Exploring a minibinder interface on a Bradyrhizobium ferredoxin

The surface covered by this binder was a short, acidic helical stretch of a ferredoxin from an unclassified Bradyrhizobium, together with the loops beside it. It offered glutamate side chains, a small nonpolar patch and exposed backbone. The binder, a helical protein of 64 residues, faced it with its first and third helices.

Target sequence: MTKIIYVDPRNATQTVDLADGTSLMQGALASGVDGIVAECGGNAMCATCHVYIEPERMADLPLMSEEESALLEGVAASRKSNSRLSCQVKVHVGLEGMTIYVAPAQ

Starting binder: SFVYEIAMRIYYVIVMSGKLSLSEKIYQLKFLLRMLENSGDDSAEVRFMKRVIRRVIRRREERQ

Co-folded model of the target and the binder:
């Protein structure tokens, strides 16, 4: 289990223990975190799982695929240097205590 | 769906091209969008692909 901290668009925080291999999007949905829509069940194509990663922890994440980068061009909120699609990030022990900010629009 | 898979490949190639100009990318994205609008595919994944494409077109037009 790895601890993840979700911050919704209203700055409400929720700390959740997630099994390794669970995506950040799946963890948010299972825990009732507000703001992630995920209408297509985790397909990166829906682009409704946009989050901002804690900036100091960006290096802890796997490299972004070119497909994810192309989809981030079309997310509803502003793309930032710390943007990811949460369905593309799987939890592992290296992410312990990471803070994830749900984007203000999906 | 087959339409979604093809559209995603075309979208990726357009967006990531090092050879297309801004106006050429906008043109190709508009063409792709029209193909999707005319495809008859009403699946959720195709609907979301169209939304993504529309946003990218709008944002790139703002850069012109």

Every structure and outcome here was computed, and none was measured at the bench. A script chose the replacements, and each variant was built on and compared with the best design up to that point, called the current lead. Replacements always refer to binder residues.

1. R59→K altered an arginine on the third helix that hydrogen bonded to the backbone of target E73 and V75. The predicted outcome was a less stable complex, and the starting design remained the lead. The variant had no dependable placement on the target. Lysine kept the positive charge, so arginine's longer reach and broad, hydrogen-bonding guanidinium group probably mattered as well.

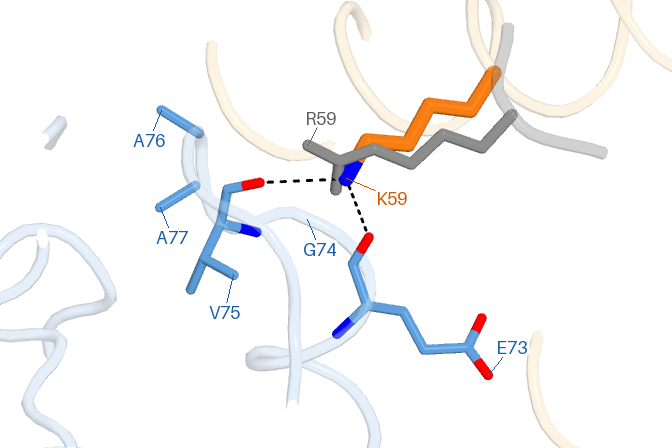
R59→K near target E73 through A77, with the old side chain in gray, the new one in orange and target residues in blue. In every panel, a dashed line is a polar contact in that particular model; only those that persist from model to model count as bonds in the text.

2. R59→M put an uncharged side chain in place of the same link to the target's E73 and V75 backbone. The short version: likely much worse binding, and the lead stood. Again, no trustworthy arrangement emerged. Methionine is long and flexible, but its side chain cannot donate hydrogen bonds, which may explain why it fared worse than lysine.

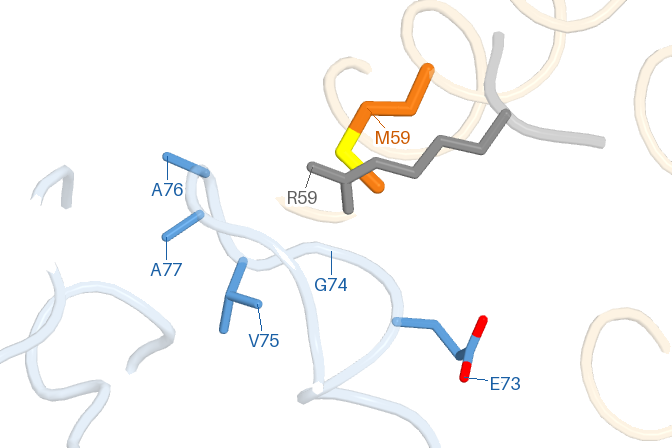
R59→M beside target E73, G74, V75, A76 and A77.

3. F31→M changed a residue on the second helix that had no consistent contact with the target. Binding was expected to be on par with the current lead's, and the replacement was not kept. Methionine also stayed clear of the target, although binder R60 picked up a salt bridge to target E73. Swapping nonpolar side chains away from the interface seemed to matter little.

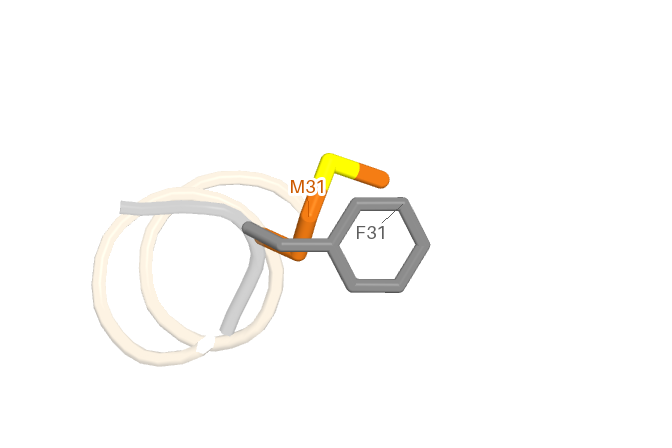
F31→M, with no target residue near enough to be drawn.

4. V56→Y enlarged a third-helix valine that rested against target E73. The computed verdict was that this greatly weakened binding, so the valine stayed. The variant could not be placed with confidence. Position 56 lay between R55 and R59, both bonded to the target's backbone, and a large ring there may have held them too far away.

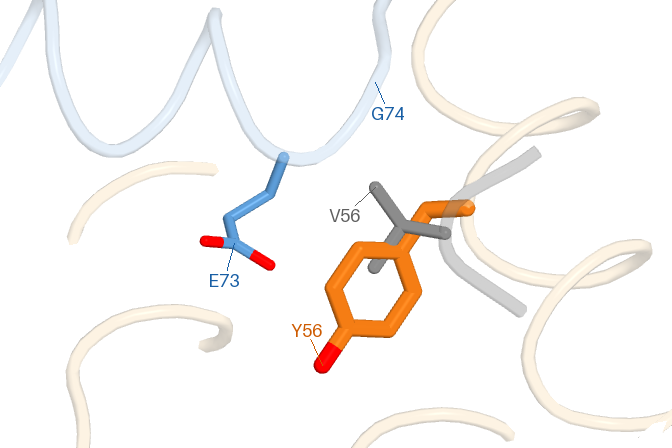
V56→Y next to target E73 and G74.

5. V56→N replaced that same valine against target E73 with a polar residue of similar size. The complex was predicted to form far less readily, and the lead was unchanged. No reliable binding geometry was found. Bulk alone could not account for both this result and tyrosine's, which suggested that the spot suited something both compact and nonpolar.

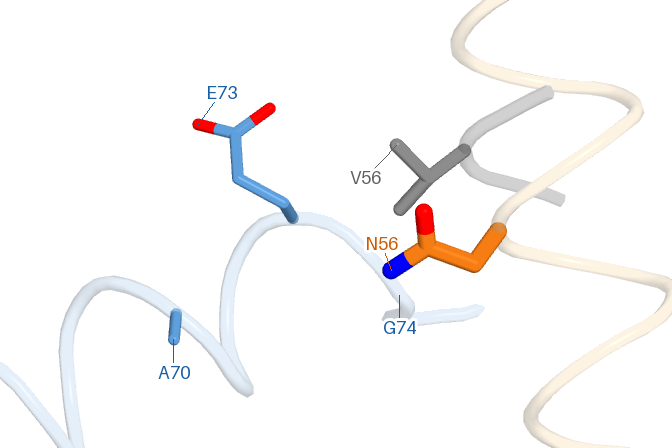
V56→N with target A70, E73 and G74.

6. R55→L + V56→P changed neighbors on the third helix. R55 hydrogen bonded to the backbone of target G74 and lay along G74, V75 and A76, while V56 met E73. The pair rendered the modelled binder much less sticky and was discarded. Its position on the target was unresolved. Leucine could not supply arginine's hydrogen bond, and proline tends to disrupt helices, so either or both could have been responsible.

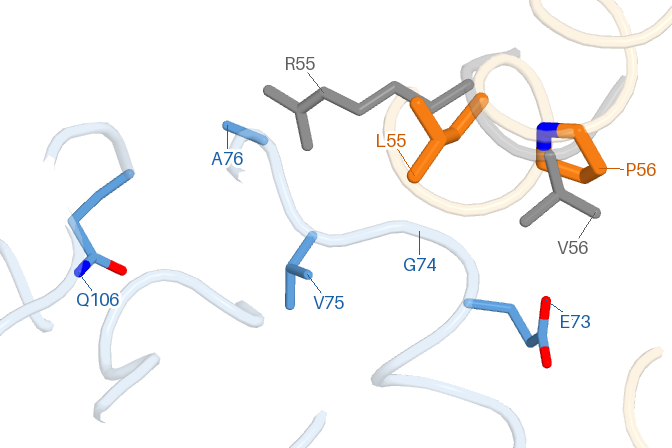
R55→L + V56→P laid onto the earlier design's pose, near target E73 through A76 and Q106.

7. M16→L exchanged a first-helix methionine that leaned on target E66. The predicted outcome was a more stable complex, and this variant became the current lead. Leucine still met E66. Binder Y12 gained packing against target A70 and L71, and binder R60 formed a salt bridge with target E73, while binder M8 lost touch with target E67. The shorter, less flexible leucine may have let the helix settle onto the nonpolar patch.

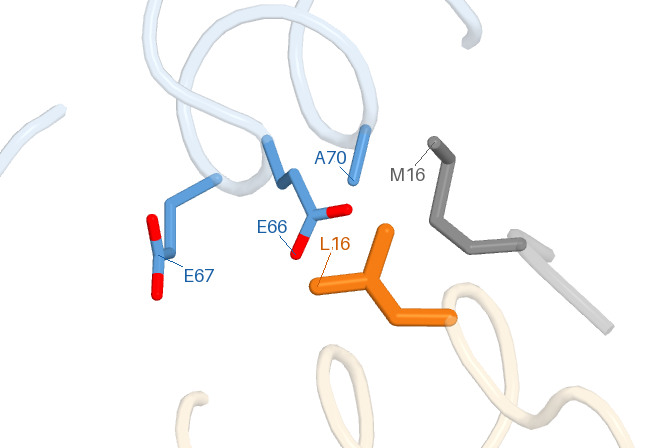
M16→L beside target E66, E67 and A70.

8. V52→F + R60→L altered a valine that grazed target A47, L71 and G74, along with the arginine paired with target E73. In short, binding was likely much worse, and neither replacement was retained. The prediction gave no convincing complex. Phenylalanine may have crowded a tight space, and leucine could not form the salt bridge, but their effects could not be separated.

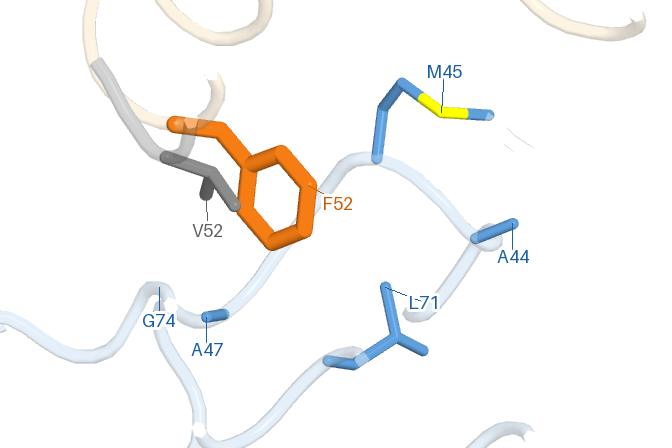
V52→F among target A44, M45, A47, L71 and G74.

9. R55→W replaced the arginine that ran along target G74, V75 and A76 and bonded to the G74 backbone. Binding was expected to be far weaker than the current lead's, so R55 stayed. The variant had no well-defined docking position. Tryptophan can donate a hydrogen bond, but its rigid, uncharged rings probably could not follow the loop as arginine did. That reading also fitted the earlier variant with leucine here.

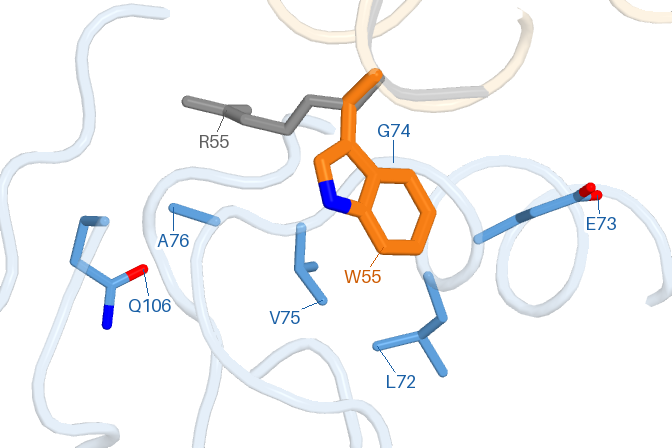
R55→W laid onto the earlier design's pose, near target L72 through A76 and Q106.

10. R63→I changed an arginine near the binder's C-terminus that formed a salt bridge with target E73. The best guess from the modelling was that binding stayed about the same, and the lead was retained. Isoleucine made no lasting target contact. The lost bridge was apparently dispensable, perhaps because it sat at the helix end and binder R60 already paired with that glutamate.

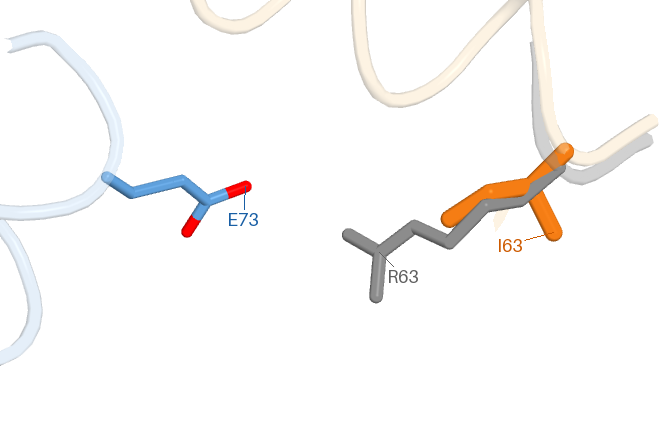
R63→I near target E73.

11. L16→N put a polar amide where leucine rested on target E66. The complex was predicted to form less readily, and leucine was kept. Asparagine only brushed E66 and A70. Binder Y12 lost its packing on target A70 and L71, while binder M8 regained target E67, reversing part of the shift seen with M16→L. A nonpolar side chain at 16 seemed to help seat this helix.

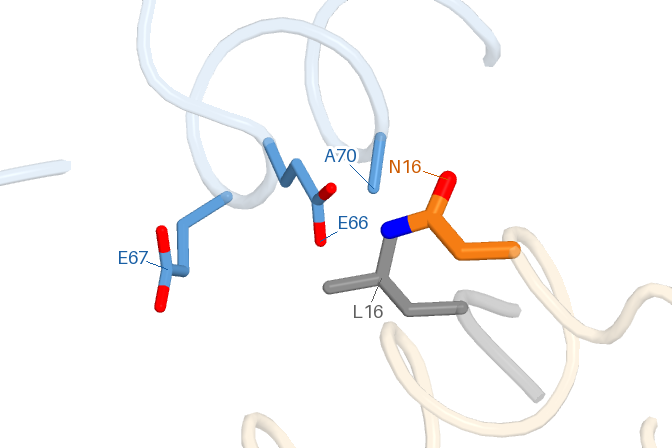
L16→N beside target E66, E67 and A70.

12. A44→S added a hydroxyl to a third-helix alanine at the fringe of target E39. This left the modelled binder no more or less sticky, and it was not carried forward. Serine made the same glancing contact. The position was probably too peripheral for so small a change to register.

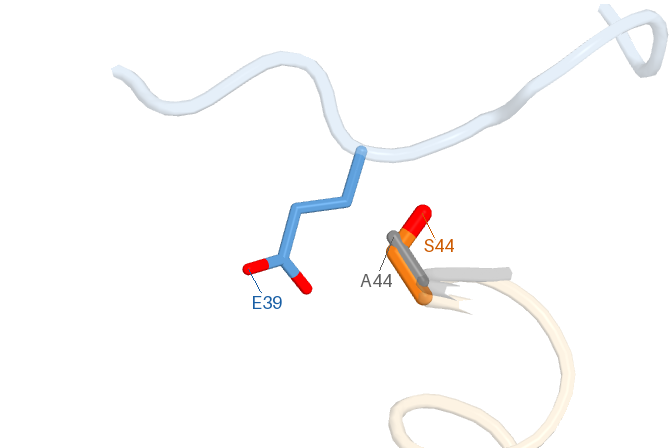
Binder A44→S near target E39.

13. Y12→W + R60→K changed the tyrosine lying on target E67, A70 and L71 and the arginine bridging to target E73. The predicted outcome was a greatly destabilized complex, so the lead held. Tryptophan kept only the E67 contact, and lysine had no persistent partner. Although both replacements looked conservative, each gave up an interaction, and either loss might have driven the result.

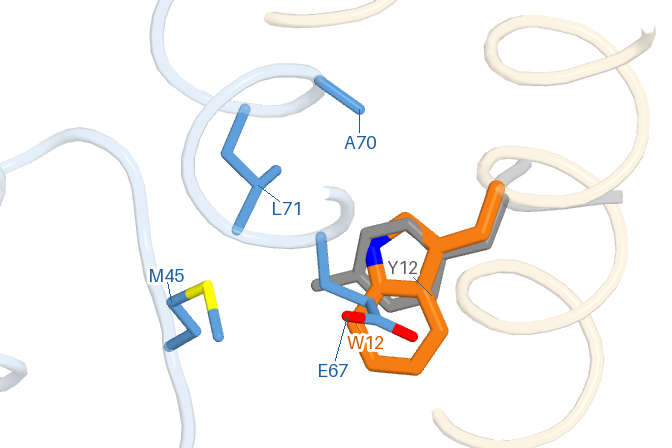
Y12→W with target M45, E67, A70 and L71.

14. Y12→Q + E45→D replaced the same tyrosine on target E67, A70 and L71 and shortened a binder glutamate that skimmed target C40. The short version: likely worse binding, with neither replacement kept. Glutamine lay against E67 and bonded to its backbone but left A70 and L71, while aspartate had no regular contact. Elsewhere, binder M8 met target E67, F48 met target L71, and R59 bonded to the target's A76 backbone. These gains may not have made up for losing tyrosine's cover of the nonpolar patch, though E45→D could also have contributed.

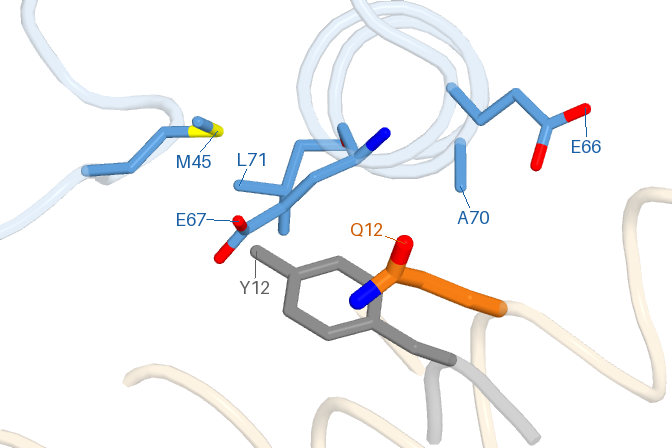
Y12→Q with target M45, E66, E67, A70 and L71.

15. Y4→K + E62→A changed a first-helix tyrosine that lightly touched target M45 and a third-helix glutamate with no settled target contact. Binding was expected to be stronger than the current lead's, and both replacements went into the new lead. Lysine grazed target N43 and M45, and alanine remained out of contact, so the contacts explained little. Both changes made the binder more positive, which plausibly suited this acidic surface, but neither was tested alone.

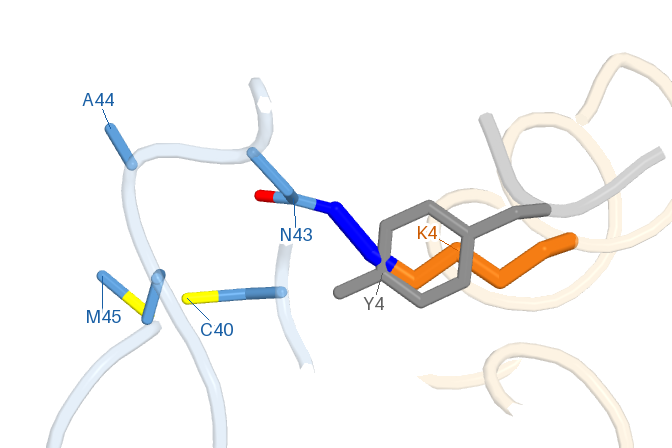
Y4→K near target C40, N43, A44 and M45.

16. L16→Y placed an aromatic ring where leucine met target E66. The computed verdict was much weaker binding, and leucine stayed. Tyrosine lay against target S69 and A70, hydrogen bonding to S69 and to the A70 backbone. Binder Y12, however, left target E67, A70 and L71 to pack and bond with E66, while binder M8 picked up target E67. As with asparagine at 16, the cost seemed to lie in Y12 leaving the nonpolar patch, and new hydrogen bonds did not repay it.

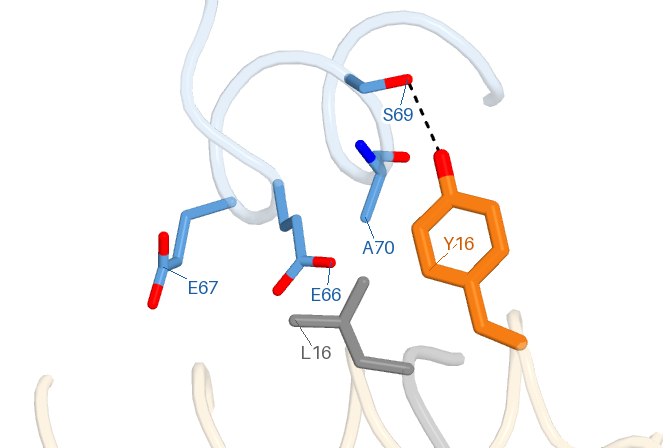
L16→Y beside target E66, E67, S69 and A70.

17. R59→Q offered a neutral amide in place of the arginine bonded to the backbone of target E73 and V75. The complex was predicted to form far less readily, and the lead was unchanged. Glutamine only just reached those residues and made neither bond, although binder K4 gained packing on target M45. Taken with lysine and methionine, this suggested that the site needed arginine's combination of length, charge and hydrogen-bond donors.

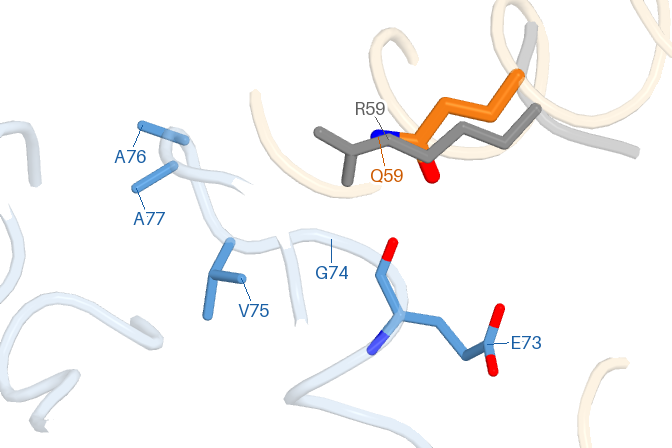
R59→Q beside target E73 through A77.

18. F48→S shrank a third-helix phenylalanine that, in the current lead, rested on target T48. This rendered the modelled binder stickier, and the variant became the lead. Serine hydrogen bonded to target E39, which also paired with binder R51. A small hydroxyl probably suited the neighborhood of that carboxylate better than a bulky nonpolar ring did.

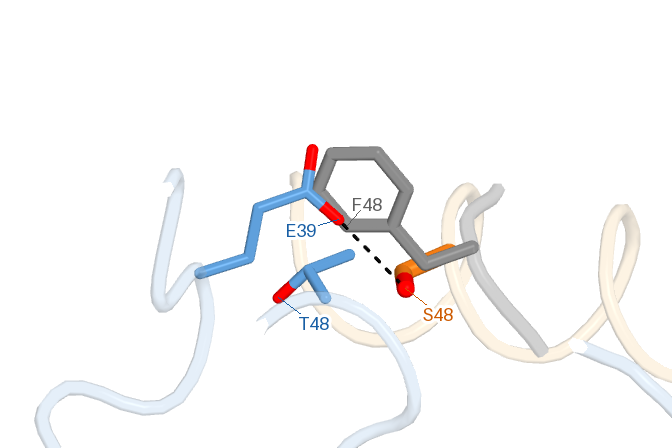
Binder F48→S with target E39 and T48.

The best design overall carried Y4→K + M16→L + F48→S + E62→A. Its interface was predicted with confidence, and its expected binding was far better than the starting design's.

Final binder: SFVKEIAMRIYYVIVLSGKLSLSEKIYQLKFLLRMLENSGDDSAEVRSMKRVIRRVIRRREARQ

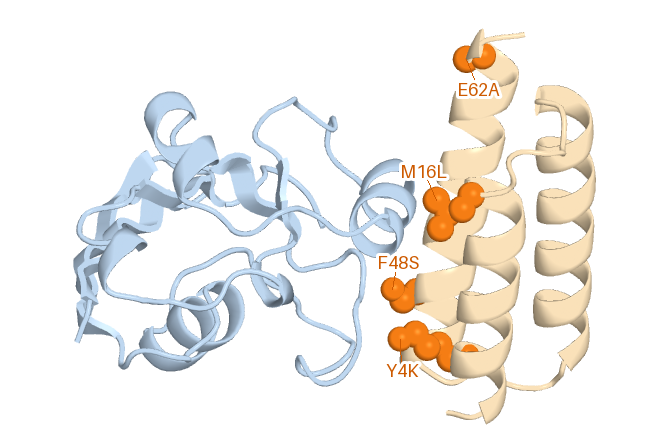
The whole final complex, with the target in pale blue, the binder in pale orange and side chains that differ from the start as orange spheres.

For this target, the predictions favored arginines on the binder's third helix, facing the target's E73 to A76 backbone. R55 bonded to G74, R59 bonded to E73 and V75, and every substitute tried at either position came with weaker predicted binding. Between them, position 56 suited a compact, nonpolar valine. R60 paired with target E73, though its own contribution was never isolated. Toward target E39, the favored arrangement was a small hydrogen-bond donor at 48 alongside the R51 salt bridge.

On the first helix, the predictions favored covering target A70 and L71 with tyrosine at 12, supported by a medium-sized nonpolar leucine at 16. M8, Y11 and V15 completed that patch, with Y11 also bonding to the A70 backbone, but none was varied. K4 bonded to the target's M45 backbone in the final model and, together with A62, pointed to a possible preference for more positive charge. Binder positions 31, 44 and 63 tolerated the replacements tried.

The predictions argued against giving up R55 or R59, placing bulky or polar residues at 56, and using anything at 12 or 16 that drew the first helix's packing away from the nonpolar patch. They also called for caution with bulk at 52 and proline at 56, although each was tried only alongside another replacement.